# Tuning a Three-Helix Face: A Minibinder Against a Protoglobin Domain

The target is a protoglobin domain-containing protein from Stappiaceae, and the binder is a 66-residue minibinder.

Target sequence: MDFHHIQSSIAAQKIGLFEICAEDMLFARKAWRYIYPYSETALSDFYENDFVKKLTGQLPNYSKLILVGKQINYWNNIFSHGFDETYINDAIRIINVHQKLGISLSDYITSYAIMLQEFEDVLRNERANDLCLAENLSGLRKVFFVDISIVCSLYTDVKPRPL

Starting binder sequence: SKAEELKNELKKGNLKKGIEVIKGLSKEQLKKTAADTALKMYDELPDDEFEKAYMNMKKVYAEVLK

Folding the sequences together gives this model.
């Protein structure tokens, strides 16, 4: 069983559990389109958060500018192509870095919550009067939690058991 | 198609006609038509028109599912 087949199966399982439909992806892509022009500032604020700085302080050759660029590319791929082969490869690289630094899964998930709040704040500030703001927020959150759930599955040293 | 017909009525704001398009559809047909219509509106309409038409679709579905 090849690596990409296994990772695609995990993504499909999580998408099913969250009941992600075509409409959710439409609103998620729309939300990201609105967030994208502000994404450098939002992600810069994310990396300046005191909790996040504690984690990045362990990185050799830390560069906020480089990490912001990598985050934008990561999210662009998800919102443009979904949870594809590029996504899986990138997620595994990111997980490996976090594991080498000894960053706990709990701290990793806390960082996700902080980042999601930054992106939601962009929508609330810039798109407050949109008729579909609730749908955009919902789609964005669903994509975030699918990503979080996949990362948790790959990150956690869970003993596999056949069902 | 039901989705094309519904899209056209929702663009115009014709809620009564929109209800007529989908009245009597099964639960599964209603779900498929909603998804297909949303995709058509997303592909064809500017953002502001899409949002108004989508809200019209929610109103039509709320009435049909009453």
């Amino acid at each position: 069983m090849d690596f990409h087949h296994i990772q695609s199966s995990i993504a499909a399982q999580k998408i099913g559990l969250f009941e992600i439909c075509a409409e959710d992806m439409l609103f998620a892509r729309k939300a990201w389109r609105y967030i994208y022009p502000y994404s450098e500032t939002a992600l810069s604020d994310f990396y300046e958060n005191d909790f996040v700085k504690k984690l990045t302080g362990q990185l050799p050759n830390y560069s906020k500018l480089i990490l912001v660029g990598k985050q934008i590319n990561y999210w662009n791929n998800i919102f443009s192509h979904g949870f594809d082969e590029t996504y899986i490869n990138d997620a595994i690289r990111i997980i490996n870095v976090h594991q080498k630094l000894g960053i706990s899964l709990s701290d990793y998930i806390t960082s996700y919550a902080i980042m999601l709040q930054e992106f939601e704040d962009v929508l609330r500030n810039e798109r407050a009067n949109d008729l579909c703001l609730a749908e955009n927020l919902s789609g964005l959150r669903k994509v975030f939690f699918v990503d979080i759930s996949i990362v948790c599955s790959l990150y956690t040293d869970v003993k596999p058991r056949p069902l | 198609s039901k989705a094309e017909e519904l899209k056209n009525e929702l663009k115009k704001g014709n809620l009564k006609k929109g209800i007529e398009v989908i009245k009597g559809l099964s639960k599964e047909q209603l779900k498929k038509t909603a998804a297909d219509t949303a995709l058509k509106m997303y592909d064809e309409l500017p953002d502001d028109e899409f949002e108004k038409a989508y809200m019209n679709m929610k109103k039509v579905y709320a009435e049909v599912l009453k």

Structures and outcomes alike are computed, not measured: each verdict on binding is a prediction drawn from how well a modelled interface scores.

## Binder helix 4 and its neighbor, helix 3

The starting design is the first reference. The first variant carries a single substitution, D47Q, in the binder's helix 4. D47Q — predicted call: worse. Neither the reference nor the variant has a reliably modelled placement on the target, so no contact can be cited. Gln is close to Asp in character but has no negative charge, and that lost charge may be what matters. The reference stays as it was.

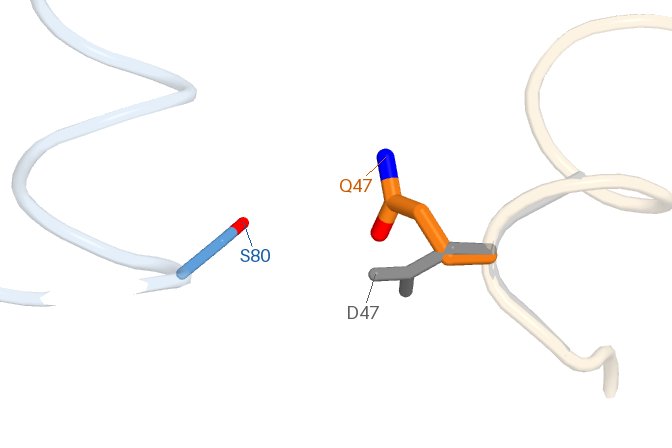
Close-up of D47Q near the target's Ser80, with the old side chain in gray, the new one in orange and the target in blue; the old binder is laid onto the new pose. Throughout, dashed lines are the polar contacts of just the one model drawn; the text counts only contacts that most of the models share.

The next variant combines A34K in helix 3 with D47S, F50W and Y54D in helix 4. Due to A34K/D47S/F50W/Y54D, the interaction is predicted to be undermined. Again no dependable pose shows what these residues touch. Y54D replaces a large aromatic ring with a small charged group, a drastic change that could plausibly hurt, but four substitutions arrive together and none can be singled out. The reference is kept.

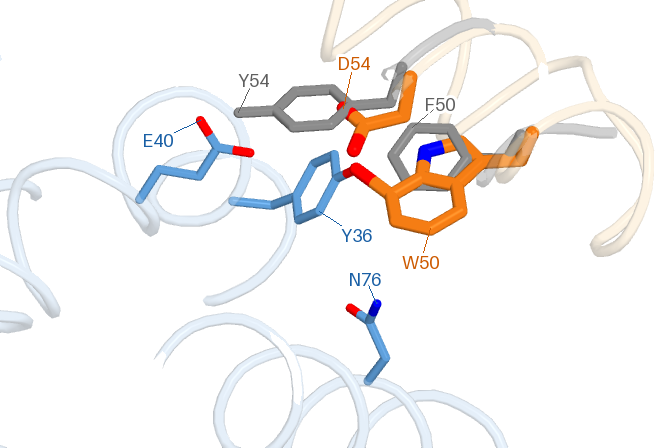
Close-up of F50W and Y54D near the target's Tyr36, Glu40 and Asn76, with the old binder laid onto the new pose.

E51Y is tested alone, also in helix 4. Against the reference, E51Y likely loses on binding. The substitution trades a negatively charged side chain for a bulky aromatic one. Since it stands alone, the predicted loss belongs to it, perhaps through the added size or the missing charge; without a trusted pose, the two cannot be told apart. The reference does not change.

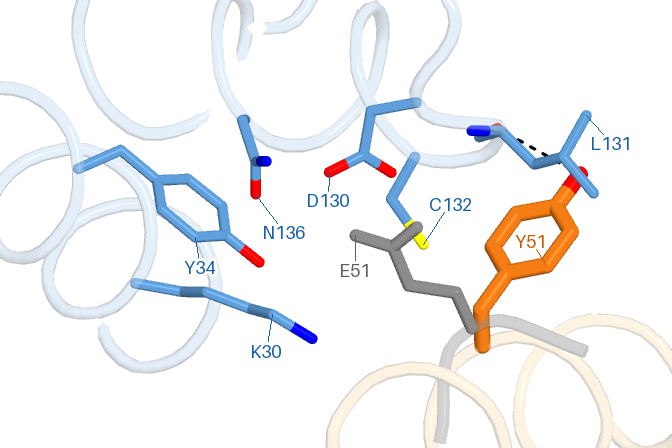
Close-up of E51Y with the target's Lys30, Tyr34, Asp130, Leu131, Cys132 and Asn136.

A four-part variant follows: L39Q in helix 3, with F50M, E51F and Y54I in helix 4. Once L39Q/F50M/E51F/Y54I is made, the binder is expected to grip the target more loosely than the reference does. Two aromatic side chains, Phe50 and Tyr54, become aliphatic or thioether ones, while position 51 gains a ring. Lost aromatic surface is a possible cause, though the model gives no firm contacts to confirm it. The reference carries on.

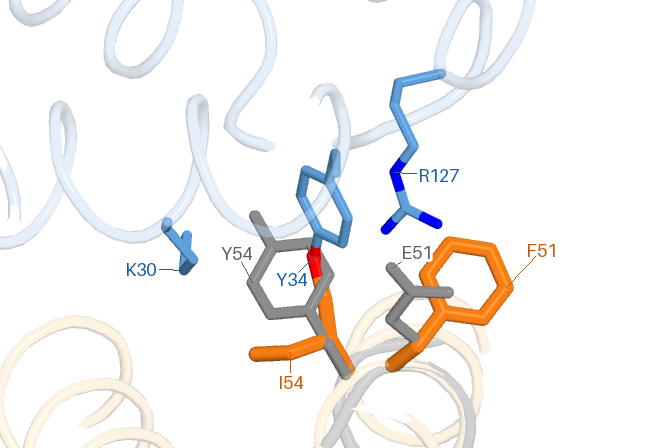
Close-up of E51F and Y54I near the target's Lys30, Tyr34 and Arg127, with the old binder laid onto the new pose.

Next come Y42V in helix 3 and E51M and K52M in helix 4. Model output for Y42V/E51M/K52M: impaired predicted binding to the target. The set removes one aromatic ring and two charges, leaving a greasier surface. That loss of polarity may be unhelpful here, but the contacts remain unresolved and the three effects cannot be separated. The reference is retained.

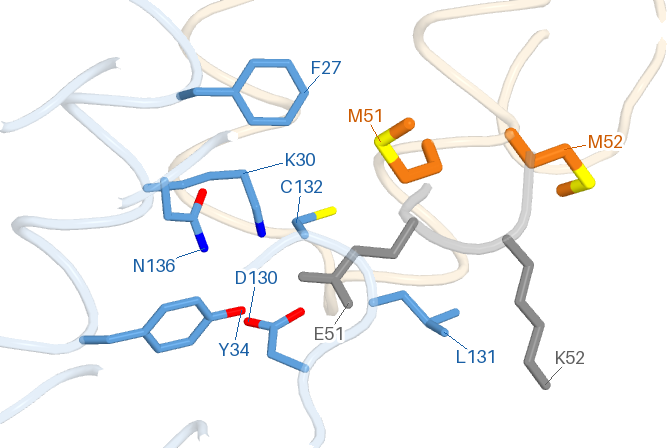
Close-up of E51M and K52M with the target's Phe27, Lys30, Tyr34, Asp130, Leu131, Cys132 and Asn136.

The following variant joins A38V in helix 3 to D47E and E51N in helix 4. A38V/D47E/E51N — predicted call: no difference. Each change is modest: Val is slightly larger than Ala, Glu keeps the negative charge of Asp, and Asn stays polar where Glu was. Such mildness may explain the tie, although opposing effects could also cancel. With no gain predicted, the reference is not replaced.

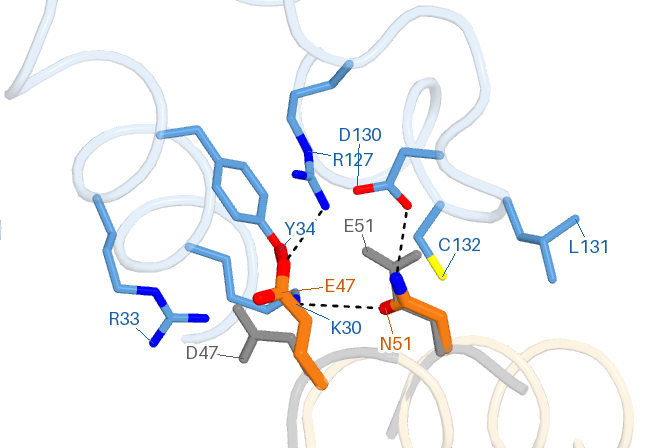
Close-up of D47E and E51N with the target's Lys30, Arg33, Tyr34, Arg127, Asp130, Leu131 and Cys132.

Four substitutions come next: A34Q in helix 3, and D47Y, E51S and M55I in helix 4. Due to A34Q/D47Y/E51S/M55I, the interaction is predicted to be undermined. Two acidic side chains disappear at once, one for a large ring and one for a small hydroxyl. The drop in negative charge is a reasonable suspect, but no reliable pose tests the idea. The reference stands.

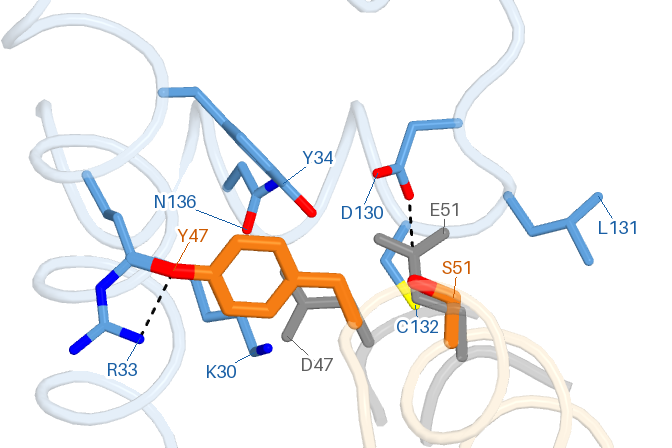
Close-up of D47Y and E51S with the target's Lys30, Arg33, Tyr34, Asp130, Leu131, Cys132 and Asn136.

## Binder position 35 in helix 3

A35P is a single substitution in helix 3. Against the reference, A35P likely wins on binding, and by a wide margin. The binder now has a confidently modelled placement, yet Pro35 itself only grazes the target's Ala22 and Glu23. So slight a contact hardly accounts for so large a change. Proline restricts the backbone, so the benefit may come from the binder's shape instead. A35P is carried forward as the new reference.

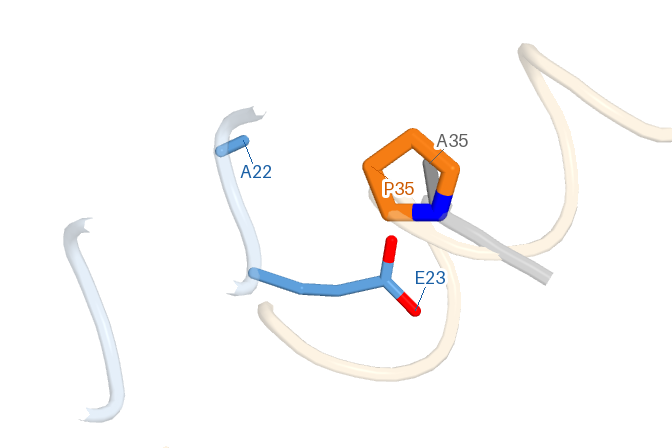
Close-up of A35P beside the target's Ala22 and Glu23.

## Helices 3 and 4 changed together

With a pose in hand, contacts can be compared. The next variant makes A34R in helix 3 and E51S and M55Q in helix 4. Once A34R/E51S/M55Q is made, the binder is expected to grip the target more loosely than the reference does. In the reference, Glu51 forms a salt bridge with the target's Lys30 but also lies near the like-charged Asp130. Ser51 gives up that bridge and hydrogen-bonds to Asp130. Gln55 adds hydrogen bonds to the backbone of Leu131 and to Glu135, while Arg34 finds no steady partner. Elsewhere, the binder's Tyr42 loses its packing on Leu26 and Lys30 and its hydrogen bond to Arg33, which may outweigh the gains. The reference remains in place.

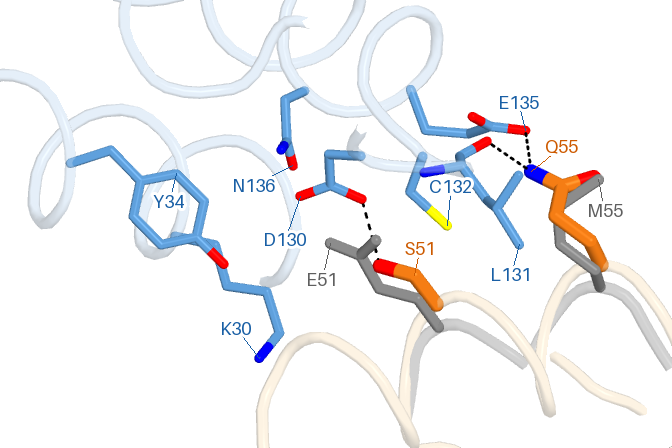
Close-up of E51S and M55Q with the target's Lys30, Tyr34, Asp130, Leu131, Cys132, Glu135 and Asn136.

A related set keeps Met55: A34R and L39Q in helix 3, with E51S in helix 4. Model output for A34R/L39Q/E51S: improved predicted binding to the target. This time Arg34 packs against the target's Glu23 and forms a salt bridge with it, where Ala34 made only slight contact. Gln39 exchanges packing on Leu26 for a hydrogen bond to Arg29, and Ser51 hydrogen-bonds to Asp130. The new pairing of opposite charges at Glu23 probably helps, but the three substitutions share the credit. All three join A35P in the new reference.

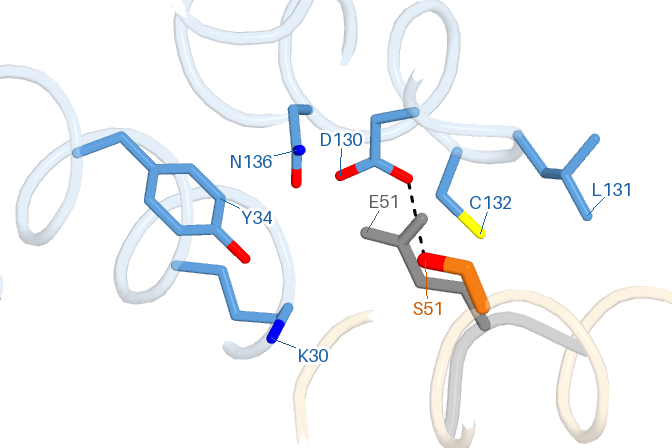
Close-up of E51S with the target's Lys30, Tyr34, Asp130, Leu131, Cys132 and Asn136.

R34F and Y42I in helix 3 are now combined with Y54L in helix 4. R34F/Y42I/Y54L — predicted call: far worse. In the reference, Arg34 bridges to the target's Glu23, Tyr42 packs on Leu26 and Lys30, and Tyr54 hydrogen-bonds to Glu23 while packing on Phe27 and Cys132. None of the replacements can form a salt bridge or a side-chain hydrogen bond, a likely reason that the model loses its dependable placement. The reference is unchanged.

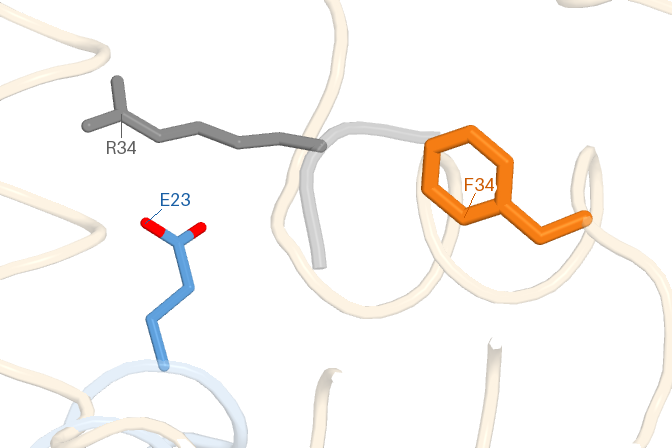
Close-up of R34F near the target's Glu23, with the variant laid onto the earlier design's pose.

The next set is A38I in helix 3 with D47Q and S51P in helix 4. Due to A38I/D47Q/S51P, the interaction is predicted to be severely undermined. Asp47 had salt bridges to the target's Lys30 and Arg33 and a hydrogen bond to Tyr34; Ser51 had a hydrogen bond to Asp130. Neutral Gln cannot form those salt bridges, which may contribute, but the variant has no trustworthy pose and the effects stay entangled. The reference holds.

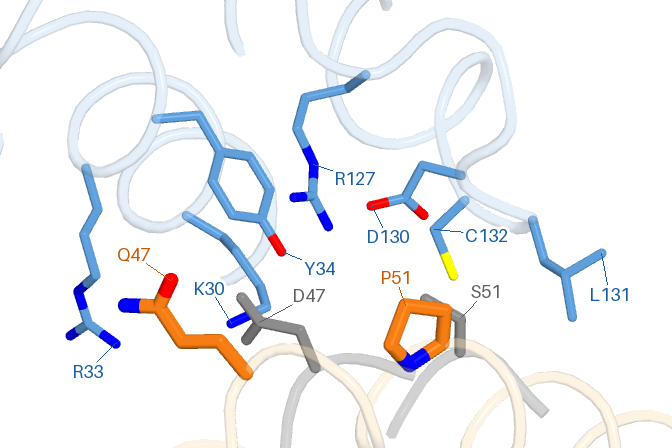
Close-up of D47Q and S51P with the target's Lys30, Arg33, Tyr34, Arg127, Asp130, Leu131 and Cys132.

Another variant brings together Q39E in helix 3, L45F in the loop between helices 3 and 4, and S51Y and M55Q in helix 4. Against the reference, Q39E/L45F/S51Y/M55Q likely loses on binding, and heavily. Yet Tyr51 gains contacts, packing on the target's Phe27, Lys30, Tyr34, Asp130 and Cys132 and hydrogen-bonding to Tyr34 and Asn136. Meanwhile Glu39 lacks Gln39's hydrogen bond to Arg29, and the binder's Phe50 no longer packs on Leu26. Tyr51's bulk may disturb its surroundings, but the contacts do not fully explain so large a loss. The reference is kept.

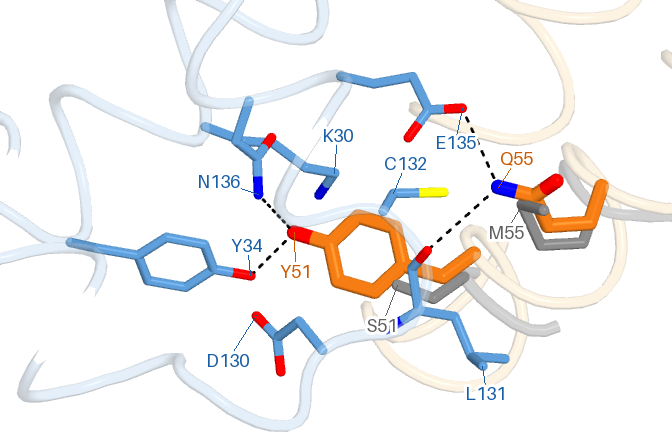
Close-up of S51Y and M55Q with the target's Lys30, Tyr34, Asp130, Leu131, Cys132, Glu135 and Asn136.

A38P in helix 3 is then grouped with F50N, M55S and M57Q in helix 4. Once A38P/F50N/M55S/M57Q is made, the binder is expected to grip the target much more loosely than the reference does. Phe50 had packed on the target's Leu26, Phe27 and Lys30, and Met55 on Leu131 and Cys132. Smaller, polar side chains offer less nonpolar surface there, a probable factor in the loss of a confident placement. No single substitution can be blamed, and the reference persists.

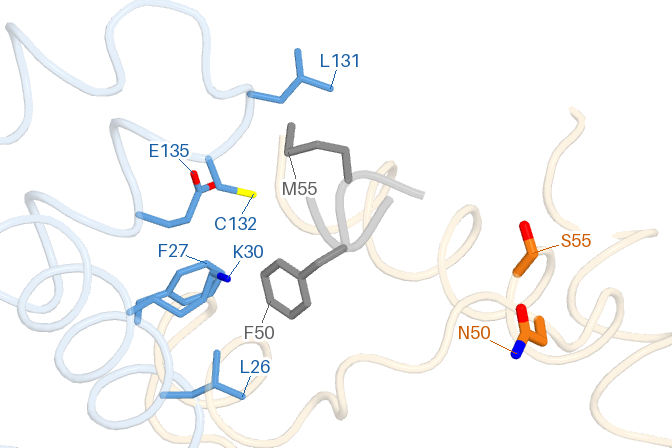
Close-up of F50N and M55S near the target's Leu26, Phe27, Lys30, Leu131, Cys132 and Glu135, with the variant laid onto the earlier design's pose.

Next are R34N in helix 3 and S51H and K52F in helix 4. Model output for R34N/S51H/K52F: strongly impaired predicted binding to the target. Arg34's salt bridge to the target's Glu23 cannot be made by neutral Asn, which may matter. His51 is also much larger than Ser51, which had hydrogen-bonded to Asp130, while Lys52 had only brushed Leu131. With no reliable pose for the variant, the shares stay unknown. The reference is not displaced.

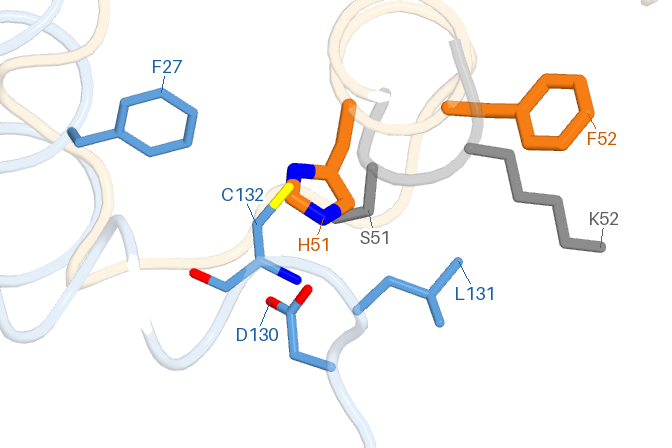
Close-up of S51H and K52F near the target's Phe27, Asp130, Leu131 and Cys132, with the variant laid onto the earlier design's pose.

Y42V in helix 3 now appears with D47Q and Y54H in helix 4. Y42V/D47Q/Y54H — predicted call: far worse. The reference uses Tyr42 to pack on the target's Leu26 and Lys30, Asp47 to bridge to Lys30 and Arg33, and Tyr54 to reach Glu23, Phe27 and Cys132. Replacing Asp47's charge and trimming both tyrosines probably weakens several of these contacts together, though no dependable variant pose shows how. The reference continues.

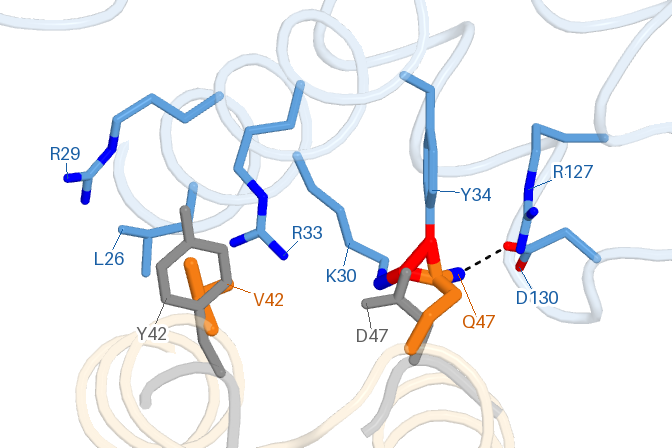
Close-up of Y42V and D47Q with the target's Leu26, Arg29, Lys30, Arg33, Tyr34, Arg127 and Asp130.

## Binder position 51 beside the target's Asp130

S51I changes one residue in helix 4. Due to S51I, the interaction is predicted to be severely undermined. Ser51 hydrogen-bonds to the target's Asp130 and packs on Cys132. Ile51 still packs on both and adds Leu131, but its hydrocarbon side chain cannot hydrogen-bond. Placing a bulkier, nonpolar group beside a charged Asp is a likely cause, and here the predicted loss belongs to one substitution. The reference keeps Ser51.

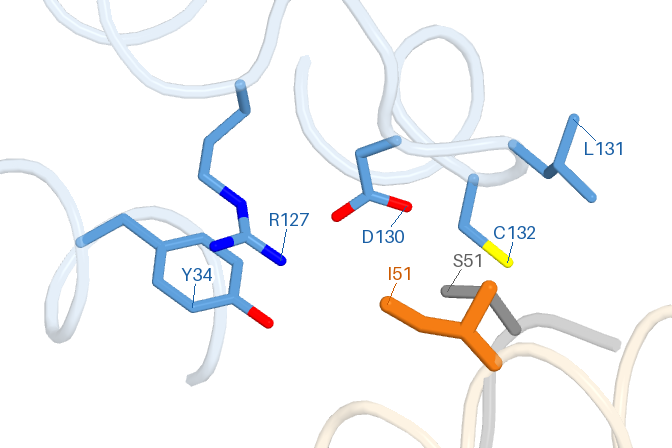
Close-up of S51I with the target's Tyr34, Arg127, Asp130, Leu131 and Cys132.

## The binder's 45–46 loop and position 55

This variant combines V21T in helix 2, L45F and P46G in the loop between helices 3 and 4, and M55Q in helix 4. Against the reference, V21T/L45F/P46G/M55Q likely wins on binding. Positions 21, 45 and 46 have no steady target contact before or after. Met55 had packed on the target's Leu131 and Cys132; Gln55 keeps the Cys132 contact and hydrogen-bonds to the backbone of Leu131 and to Glu135. Asp48, itself unchanged, gains a salt bridge with Arg127. The added polar contacts plausibly help, but the gain cannot be divided among the four. All four are carried forward.

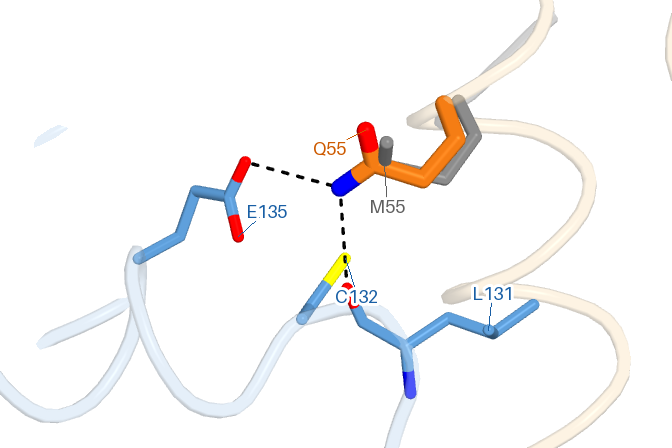
Close-up of M55Q with the target's Leu131, Cys132 and Glu135.

That variant is the best design overall, predicted to bind far better than the starting one.

Final binder sequence: SKAEELKNELKKGNLKKGIETIKGLSKEQLKKTRPDTAQKMYDEFGDDEFSKAYQNMKKVYAEVLK

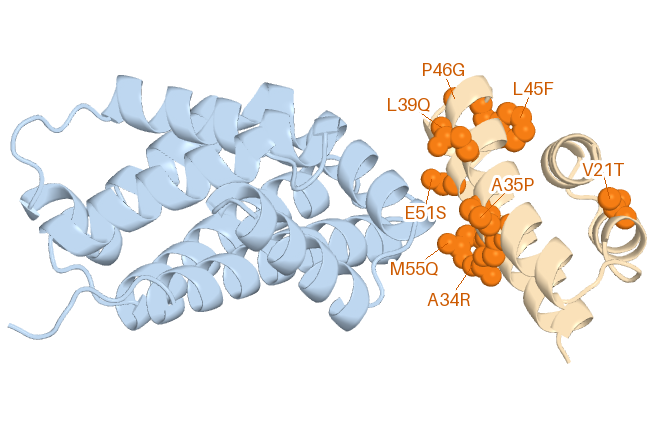
The whole final complex, with the target in pale blue, the binder in pale orange and the side chains that differ from the start as orange spheres.

## What this target wants from a binder

The predictions favor a binder whose helices 3 and 4 match a mixed surface of charged and nonpolar residues.

Charge comes first. Asp47 suits the target's Lys30 and Arg33: D47Q alone is predicted to weaken binding, and the only replacement in a set that held level was Glu, which keeps the charge. Asp48 pairs with Arg127 and Lys58 with Glu135, though neither was varied. Arg34 pairs with Glu23, but it also appeared in a losing set where it missed that partner, so its value seems to depend on its surroundings.

Aromatic side chains come next. Tyr42 and Phe50 pack around Leu26 and Lys30, and Tyr54 spans Glu23, Phe27, Cys132 and Glu135. Every set that replaced one of them was predicted to lose, though always alongside other changes.

Position 51 favors a small polar residue once the pose is established. Ser51 meets Asp130, and Ile there is costly by itself; Tyr, His and Pro appeared only in losing sets. Gln55 offers useful hydrogen bonds, but it occurs in losing sets as well as the final design, so its own worth is unsettled. The same caution applies to Gln39.

Pro35 has the clearest predicted benefit of any single substitution, despite touching little. Proline is not a general remedy, however: the sets containing A38P and S51P both fared badly.

What the predictions advise against is removing Asp47's charge, trimming the aromatic residues, or putting a bulky or greasy side chain beside Asp130. Tyr51 shows that more contacts do not guarantee stronger predicted binding.